An arginine, set beside a methionine on a helix of the N-acetyltransferase GCN5, marked the target site for a 77-residue minibinder. Around this pair lay a mix of hydrophobic side chains, charged groups and loop asparagines. All structures and changes in binding described here came from prediction, not measurement.

Target sequence: MKNLNLLINKLYSKNHNEAYKTFLFLENESLKSNITYCFFDSFLEMIDNENSYIRTRGLLLISANAQWDIDNKIEINIDSILSHIVDKKPSVSRMFIKSIPNITKYKENLINRIKMELSNADISIYNNNMKPLVEKDINDTLSNIS

Starting binder sequence: DEELREDLDDLEDLLTIYIREIARKERDPEFTAEVVEMVDRVVSKARSSPDARFRDRGETLLREFRKLEPLERALDQ

Predicted complex (target, then binder):
């Protein structure tokens, strides 16, 4: 991989398979090293996108960079990031909630705030198919974080 | 009609999560059971629809799910 800027741009590709394969590669690299951390502000921009797939990619790349976040950008943007615990699209909520242990593992000072948001999440906005699944993810994640 | 559209949207969302779990080799048997149950229920509803668009969408999602079965079995090896 020779140009990270090109890969970051591919996260927005209209070719869904291309964007998703690029995301999976970048997420995996971010869990191993700080190579994508310089694009953290780009990931923050993605979480406001109208496209739910782009929001999910941004959230998961933010979570994957938690251990590298020496500038405390997660804490600075915590309200915006945690609002996606109850994203309007339940699949975004589920993916983000499942990634939260990546954040709490390295951001001990945020654990109590995150537990509060998980415990107080208003999931009544989701339909009967998805509400129990989101609730299960919240409870599982609460059990997994210290 | 509107209920079926929501069911198909929910199934598609569930499949996007499932695909990521298989790609990451992080399969959870309890979540796999969720996916199988929703595929069976929603595809059955879609096949009964008088609207060909819903029938076609159901078959597309079933085909995508079935492509994942061999990959999932490989993870059990």
């Amino acid at each position: 991989m020779k140009n990270l800027n090109l890969l970051i741009n591919k996260l927005y590709s209209k070719n869904h398979n291309e964007a998703y394969k690029t995301f999976l590669f970048l997420e995996n690299e971010s869990l191993k090293s700080n190579i994508t951390y310089c694009f953290f502000d780009s990931f923050l921009e993605m979480i406001d996108n109208e496209n739910s797939y782009i929001r999910t990619r941004g959230l998961l790349l933010i979570s994957a960079n938690a251990q590298w976040d020496i500038d405390n950008k997660i804490e600075i943007n915590i309200d915006s990031i945690l609002s996606h615990i109850v994203d309007k699209k339940p699949s975004v909520s589920r993916m983000f909630i499942k990634s939260i242990p990546n954040i709490t593992k390295y951001k001990e000072n945020l654990i109590n705030r995150i537990k509060m948001e998980l415990s107080n999440a208003d999931i009544s906005i989701y339909n009967n198919n998805m509400k129990p699944l989101v609730e299960k993810d919240i409870n599982d994640t609460l059990s997994n974080i210290s | 009609d509107e209920e079926l559209r929501e069911d198909l949207d929910d199934l598609e969302d569930l499949l996007t999560i499932y695909i990521r779990e298989i790609a990451r080799k992080e399969r959870d048997p309890e979540f796999t059971a969720e996916v199988v149950e929703m595929v069976d229920r929603v595809v059955s509803k879609a096949r009964s629809s008088p609207d060909a668009r819903f029938r076609d969408r159901g078959e597309t999602l079933l085909r995508e799910f079935r492509k994942l079965e061999p990959l999932e079995r490989a993870l059990d090896q």

The binder's first helix made most of the starting contacts. Its Asp7, Asp10 and Asp13 met target loop residues, its Thr16, Ile17 and Ile19 lay against target helices, and its Arg20 and Arg24 both paired with target Glu27. From the second helix, Glu30 and Glu34 formed salt bridges to target Lys136 and Arg94, respectively. This design was the first baseline.

Step 1, Leu14Asp, gave a predicted loss in binding. Binder Leu14 had grazed target Arg94 and Leu133, and the variant could not be placed reliably. A carboxylate may have been costly in this partly hydrophobic spot, even with an arginine nearby.

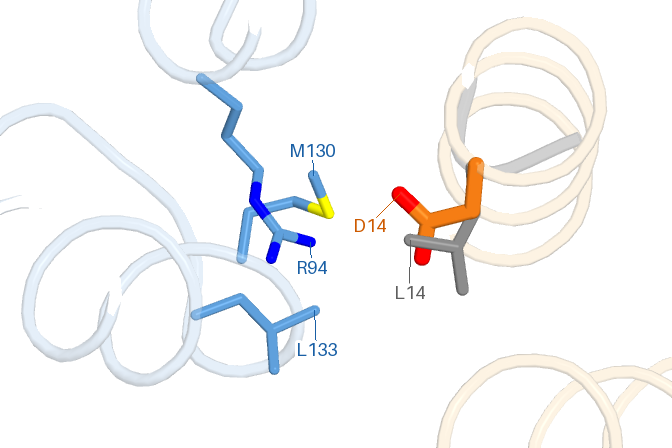
Leu14Asp is laid onto the earlier pose near target Arg94, Met130 and Leu133, with the old side chain gray, the new one orange and target residues blue. In every panel, a dashed line is a polar contact in that particular model; the text counts only contacts that most of the models share.

Step 2, Asp13Glu, was predicted to be neutral. The longer acid kept the salt bridge to target Lys89, reached Pro90 and hydrogen-bonded to the Ser91 backbone, while binder Phe31 settled against target Arg94. The extra methylene seemed to fit without adding any advantage, and it was not retained.

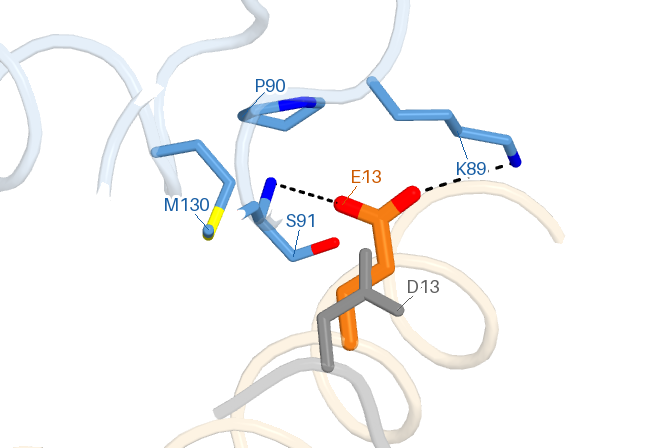
Asp13Glu is shown with target Lys89, Pro90, Ser91 and Met130.

In step 3, Ile19Leu + Glu30Asp left predicted affinity about the same. Binder Ile19 had rested on target Tyr20, and binder Glu30 had paired with target Lys136. Both substitutions conserved the chemistry, but the modelled pose was too uncertain to show whether those contacts survived.

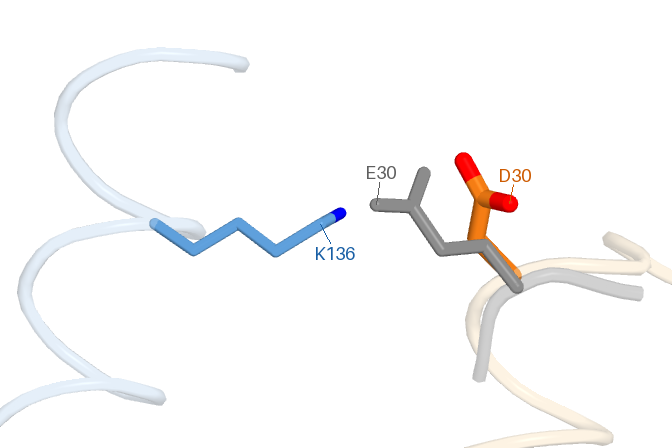
Glu30Asp is shown beside target Lys136.

Step 4, Glu6Gly + Arg41His, produced a poorer predicted binder. The original residues had lightly touched target Asn127 and Asn129, respectively, and the variant had no dependable pose. Glycine could have loosened the first helix, or histidine could have fallen short of the loop; the two effects were not separated.

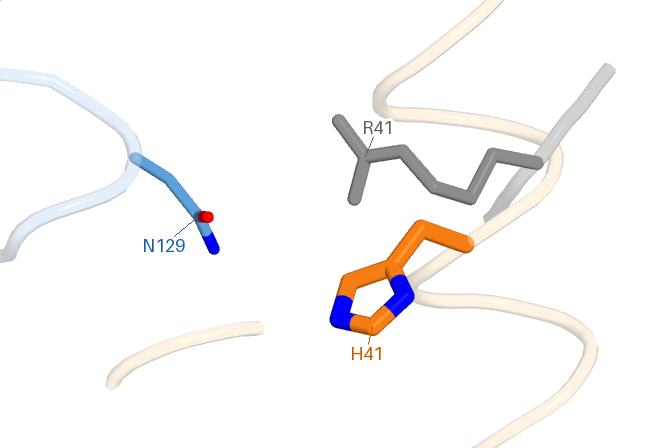
Arg41His is shown beside target Asn129.

Step 5, Asp10Thr + Glu30Gln, brought no clear change in predicted binding. Threonine gave up the aspartate's hydrogen bonds to target Asn127 and Asn129 and its contact with Met130. The binder adopted a different pose, with its residue 30 leaving target Lys136 to hydrogen-bond with Thr56 and the Ser52 backbone and lie against Tyr53, Ser91 and Met95. New contacts may have offset the lost ones, and the baseline stayed.

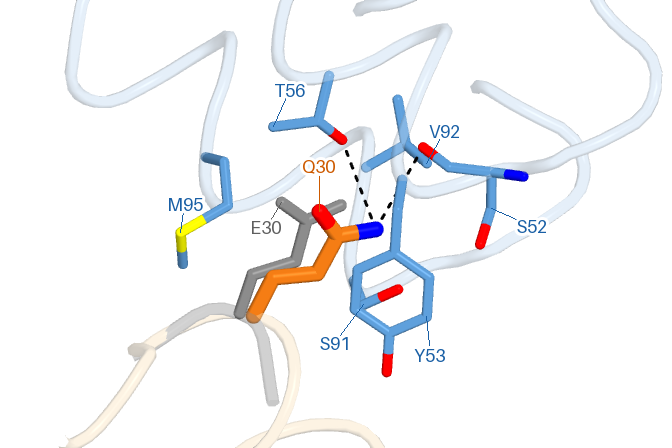
Glu30Gln is shown near target Ser52, Tyr53, Thr56 and Met95, with the old binder laid onto the new pose.

Step 6, Leu14Tyr + Phe31Arg, was predicted to be deleterious. Both original side chains had brushed target Arg94, and no convincing arrangement emerged for the variant. Repulsion between the arginines or crowding by the tyrosine could have been responsible.

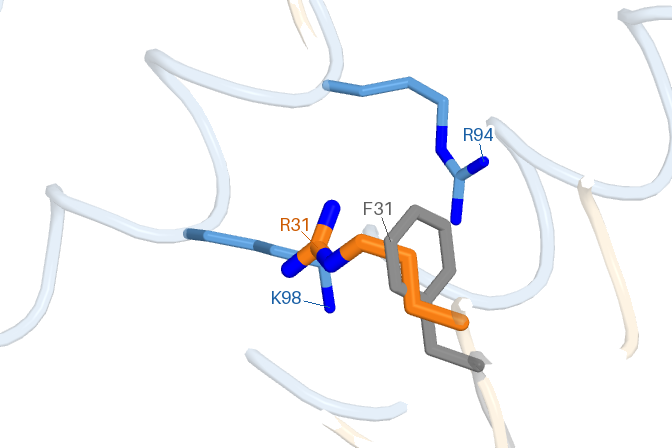
Phe31Arg is shown with target Arg94 and Lys98.

With Arg41Glu in step 7, predicted affinity decreased. Binder Arg41 had only skimmed target Asn129, and the variant's placement was unresolved, so contacts explained little. One possibility was that another acid was unwelcome near a loop already engaged by binder Asp7 and Asp10.

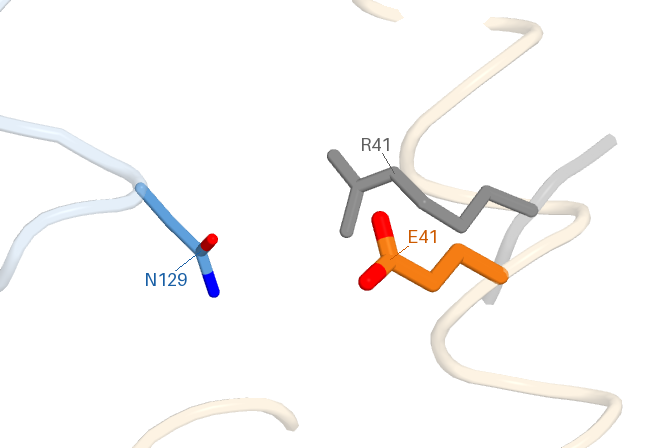
Arg41Glu is shown beside target Asn129.

Step 8, Asp10Ser + Arg20Lys, led to a predicted loss. Binder Asp10 had hydrogen-bonded to both target loop asparagines, while binder Arg20 had lain across target Leu60 and Met95 and paired with Glu27. The shorter replacements may have weakened either attachment, although no trustworthy pose showed which.

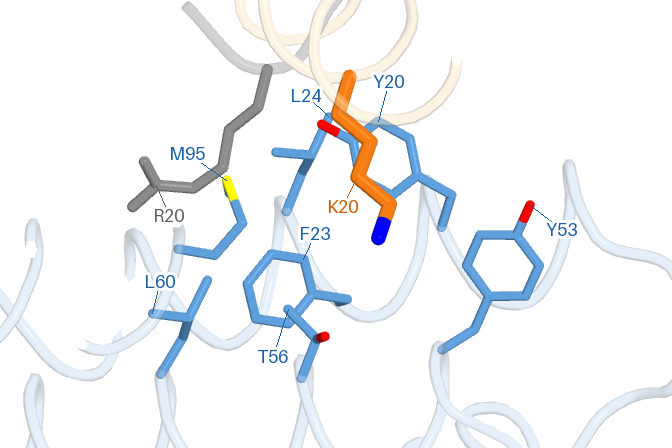
Arg20Lys is shown among target residues including Phe23, Leu24, Leu60 and Met95.

In step 9, Leu14Thr + Glu30Leu made a poorer predicted binder, with an uncertain pose. Leucine could not reproduce the glutamate's salt bridge to target Lys136, and threonine offered less hydrophobic surface toward target Leu133 and a weaker preference for helices. Either might have mattered.

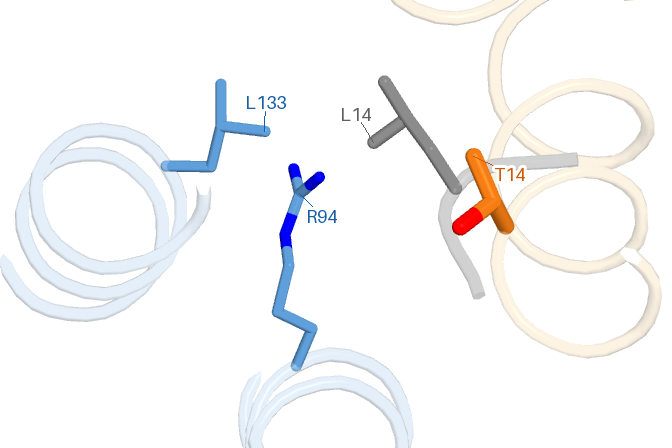
Leu14Thr is shown with target Arg94 and Leu133.

Step 10, Glu21Asn + Arg24Lys, gave a large predicted gain and became the baseline. Binder residue 21 lost its faint contact with target Lys98, and the salt bridge from binder residue 24 to target Glu27 dwindled to a light touch. Elsewhere, binder Asp13 gained a hydrogen bond to the target Ser91 backbone, and binder Phe31 came against target Arg94. The helices may have seated better, but similar contacts had appeared without benefit in step 2, so the size of the gain remained unexplained.

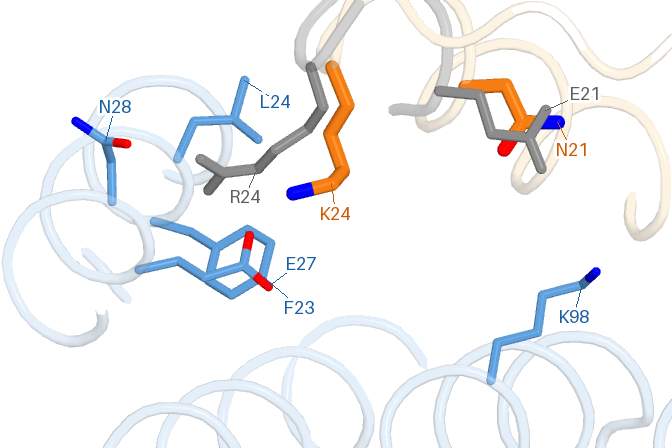
Glu21Asn + Arg24Lys is shown with target Phe23, Leu24, Glu27, Asn28 and Lys98.

Step 11, Arg20Tyr, was predicted to be beneficial and was carried forward. Tyrosine kept the arginine's contacts with target Leu60 and Met95, added Phe23 and Leu24, and replaced the Glu27 salt bridge with a hydrogen bond. A hydroxyl-tipped ring appeared well suited to this hydrophobic patch with an acid at its edge. In the new baseline, binder Ile19 again met target Tyr20 and binder Lys24 formed a salt bridge with target Glu27, although binder Glu30 sat near the like charge of target Asp140.

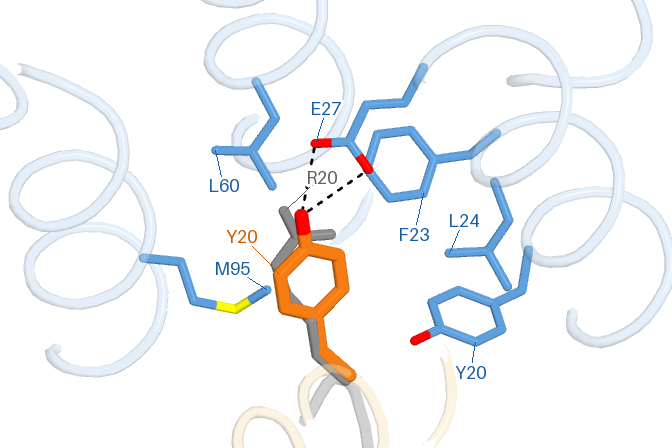
Arg20Tyr is shown with the target's Tyr20, Phe23, Leu24, Glu27, Leu60 and Met95.

In step 12, Thr16Val + Ile19Lys left predicted affinity essentially unchanged and was not kept. Valine lay against target Tyr53 as the similarly shaped threonine had. Lysine preserved the contact with target Tyr20, presumably through the hydrocarbon part of its side chain.

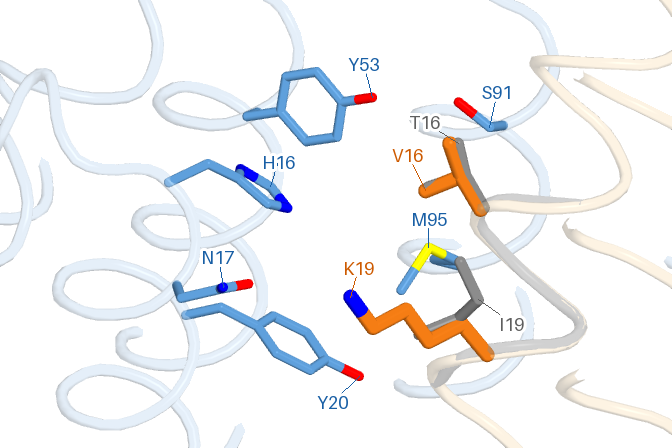
Thr16Val + Ile19Lys is shown among target residues including Tyr20, Tyr53, Ser91 and Met95.

Step 13, Asp10Ala + Lys24Arg, gave a large predicted loss. Alanine still touched target Asn129 and Met130 but lost the hydrogen bonds to both asparagines, while arginine kept the salt bridge to target Glu27. Binder Tyr20 lost its contact with target Leu24 and its hydrogen bond to Glu27. New contacts from binder Glu6 to target Asn127 and binder Asp13 to target Pro90 apparently did not compensate. The damage could have arisen at either end of the helix.

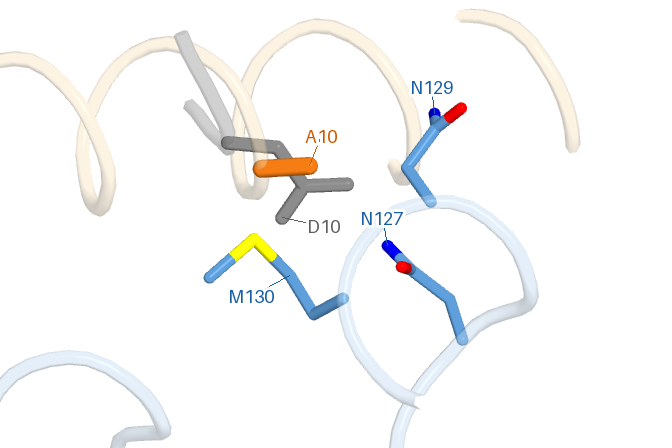
Asp10Ala is shown with target Asn127, Asn129 and Met130.

With Asp13Ile + Thr16Asn in step 14, predicted affinity decreased sharply. Isoleucine lay against target Pro90 and Ser91 but lacked the aspartate's Ser91 hydrogen bonds and Lys89 contact. Asparagine added a hydrogen bond to target Tyr53, and binder Leu14 closed onto target Met130 and Leu133. Losing the polar attachment at binder position 13 was a plausible cause, though it was not isolated.

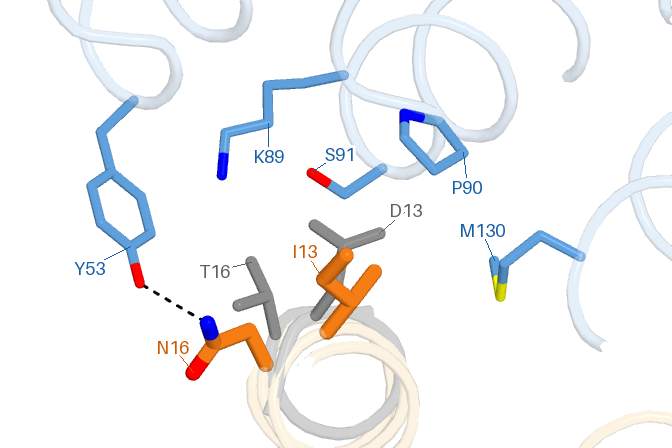
Asp13Ile + Thr16Asn is shown with target Tyr53, Lys89, Pro90, Ser91 and Met130.

Step 15, Thr16Val + Phe31Met, yielded a much poorer predicted binder. Valine maintained contact with target Tyr53, whereas methionine only grazed target Arg94 and Lys98. The phenylalanine had lain against that arginine, and losing its flat aromatic face may have mattered, since the valine had been tolerated in step 12.

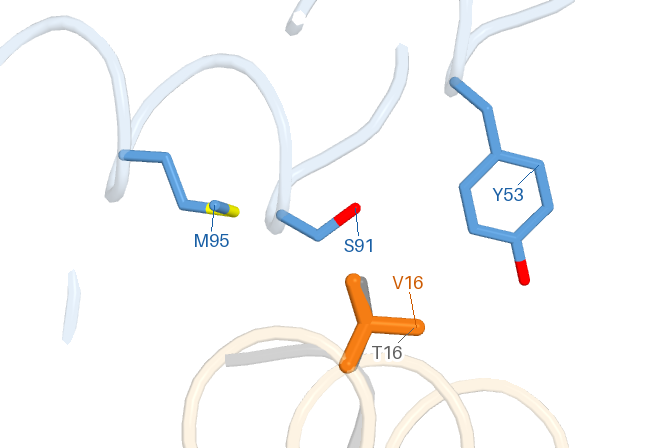
Thr16Val is shown with target Tyr53, Ser91 and Met95.

Step 16, Ile19Lys + Glu37Arg, was predicted to be deleterious. Lysine stayed on target Tyr20, binder residue 37 had no lasting target contact in either form, and binder Glu30 was no longer close to target Asp140. These contacts did not account for the loss.

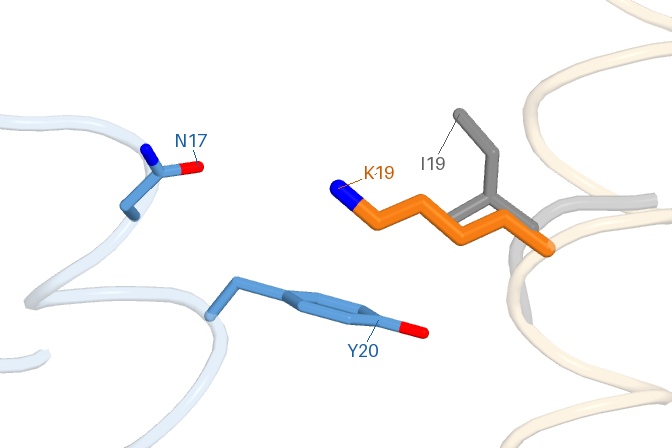
Ile19Lys is shown with target Asn17 and Tyr20.

In step 17, Ile19Lys + Phe31Met was predicted to be neutral, and the baseline stood. Lysine again met target Tyr20, and methionine made only marginal contact with target Arg94. Removing the ring was therefore not always costly, which suggested that the result of step 15 depended on the particular combination.

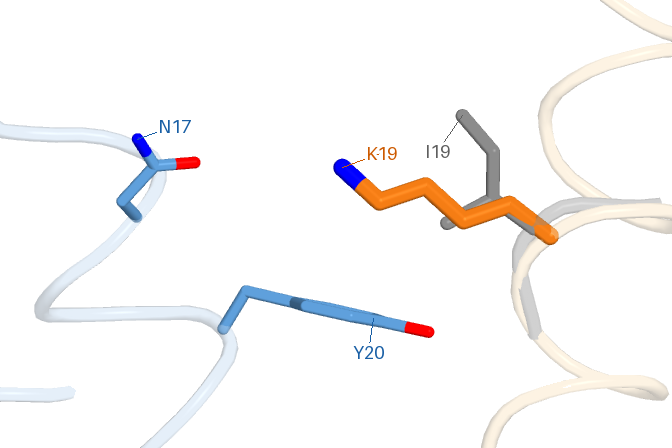
Target Asn17 and Tyr20 are shown around Ile19Lys.

Step 18, Asp7Asn + Asp13Tyr, resulted in a large predicted loss. Binder Asp7 had hydrogen-bonded to target Asn129, and binder Asp13 to the side chain and backbone of target Ser91. The variant could not be positioned with confidence. Tyrosine may have been too bulky for that polar niche, though the pair also removed two negative charges.

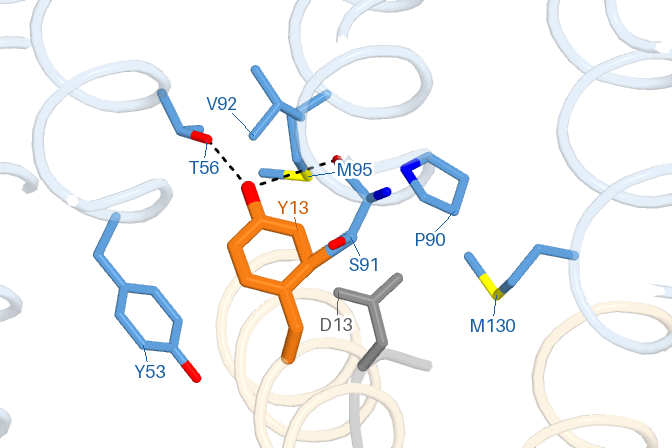
Asp13Tyr is shown among target residues including Tyr53, Pro90, Ser91 and Met130.

The best design was the one from step 11, carrying Arg20Tyr + Glu21Asn + Arg24Lys. It was a far better predicted binder than the starting design, and its interface was modelled with confidence.

Final binder sequence: DEELREDLDDLEDLLTIYIYNIAKKERDPEFTAEVVEMVDRVVSKARSSPDARFRDRGETLLREFRKLEPLERALDQ

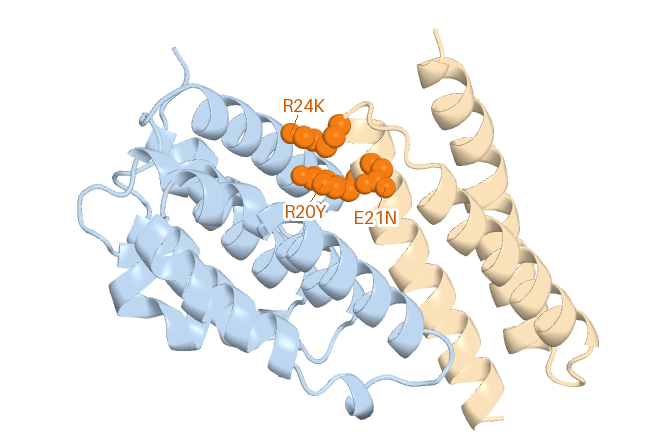
The final complex is shown with the target pale blue, the binder pale orange and the side chains that differ from the start as orange spheres.

Overall, the predictions favored a tyrosine at binder position 20, covering target Phe23, Leu24, Leu60 and Met95 while hydrogen-bonding to Glu27. They also favored binder Asn21 and Lys24, whose benefit was seen only as a pair. Toward the target's loop asparagines, the best design held aspartates at positions 7 and 10, and beside target Lys89 and Ser91 either acid served at position 13. Binder Ile17 and Glu34, never varied, joined Phe31 around target Arg94. Binder positions 16 and 19 covered target Tyr53 and Tyr20, and accepted valine and lysine in some combinations.

The predictions disfavored an acid at binder position 14 or 41. With the caution due to paired substitutions, they also argued against a hydrophobic or aromatic residue at 13, alanine or serine at 10, other replacements for Leu14, arginine at 31 or 37, and valine at 16 together with methionine at 31.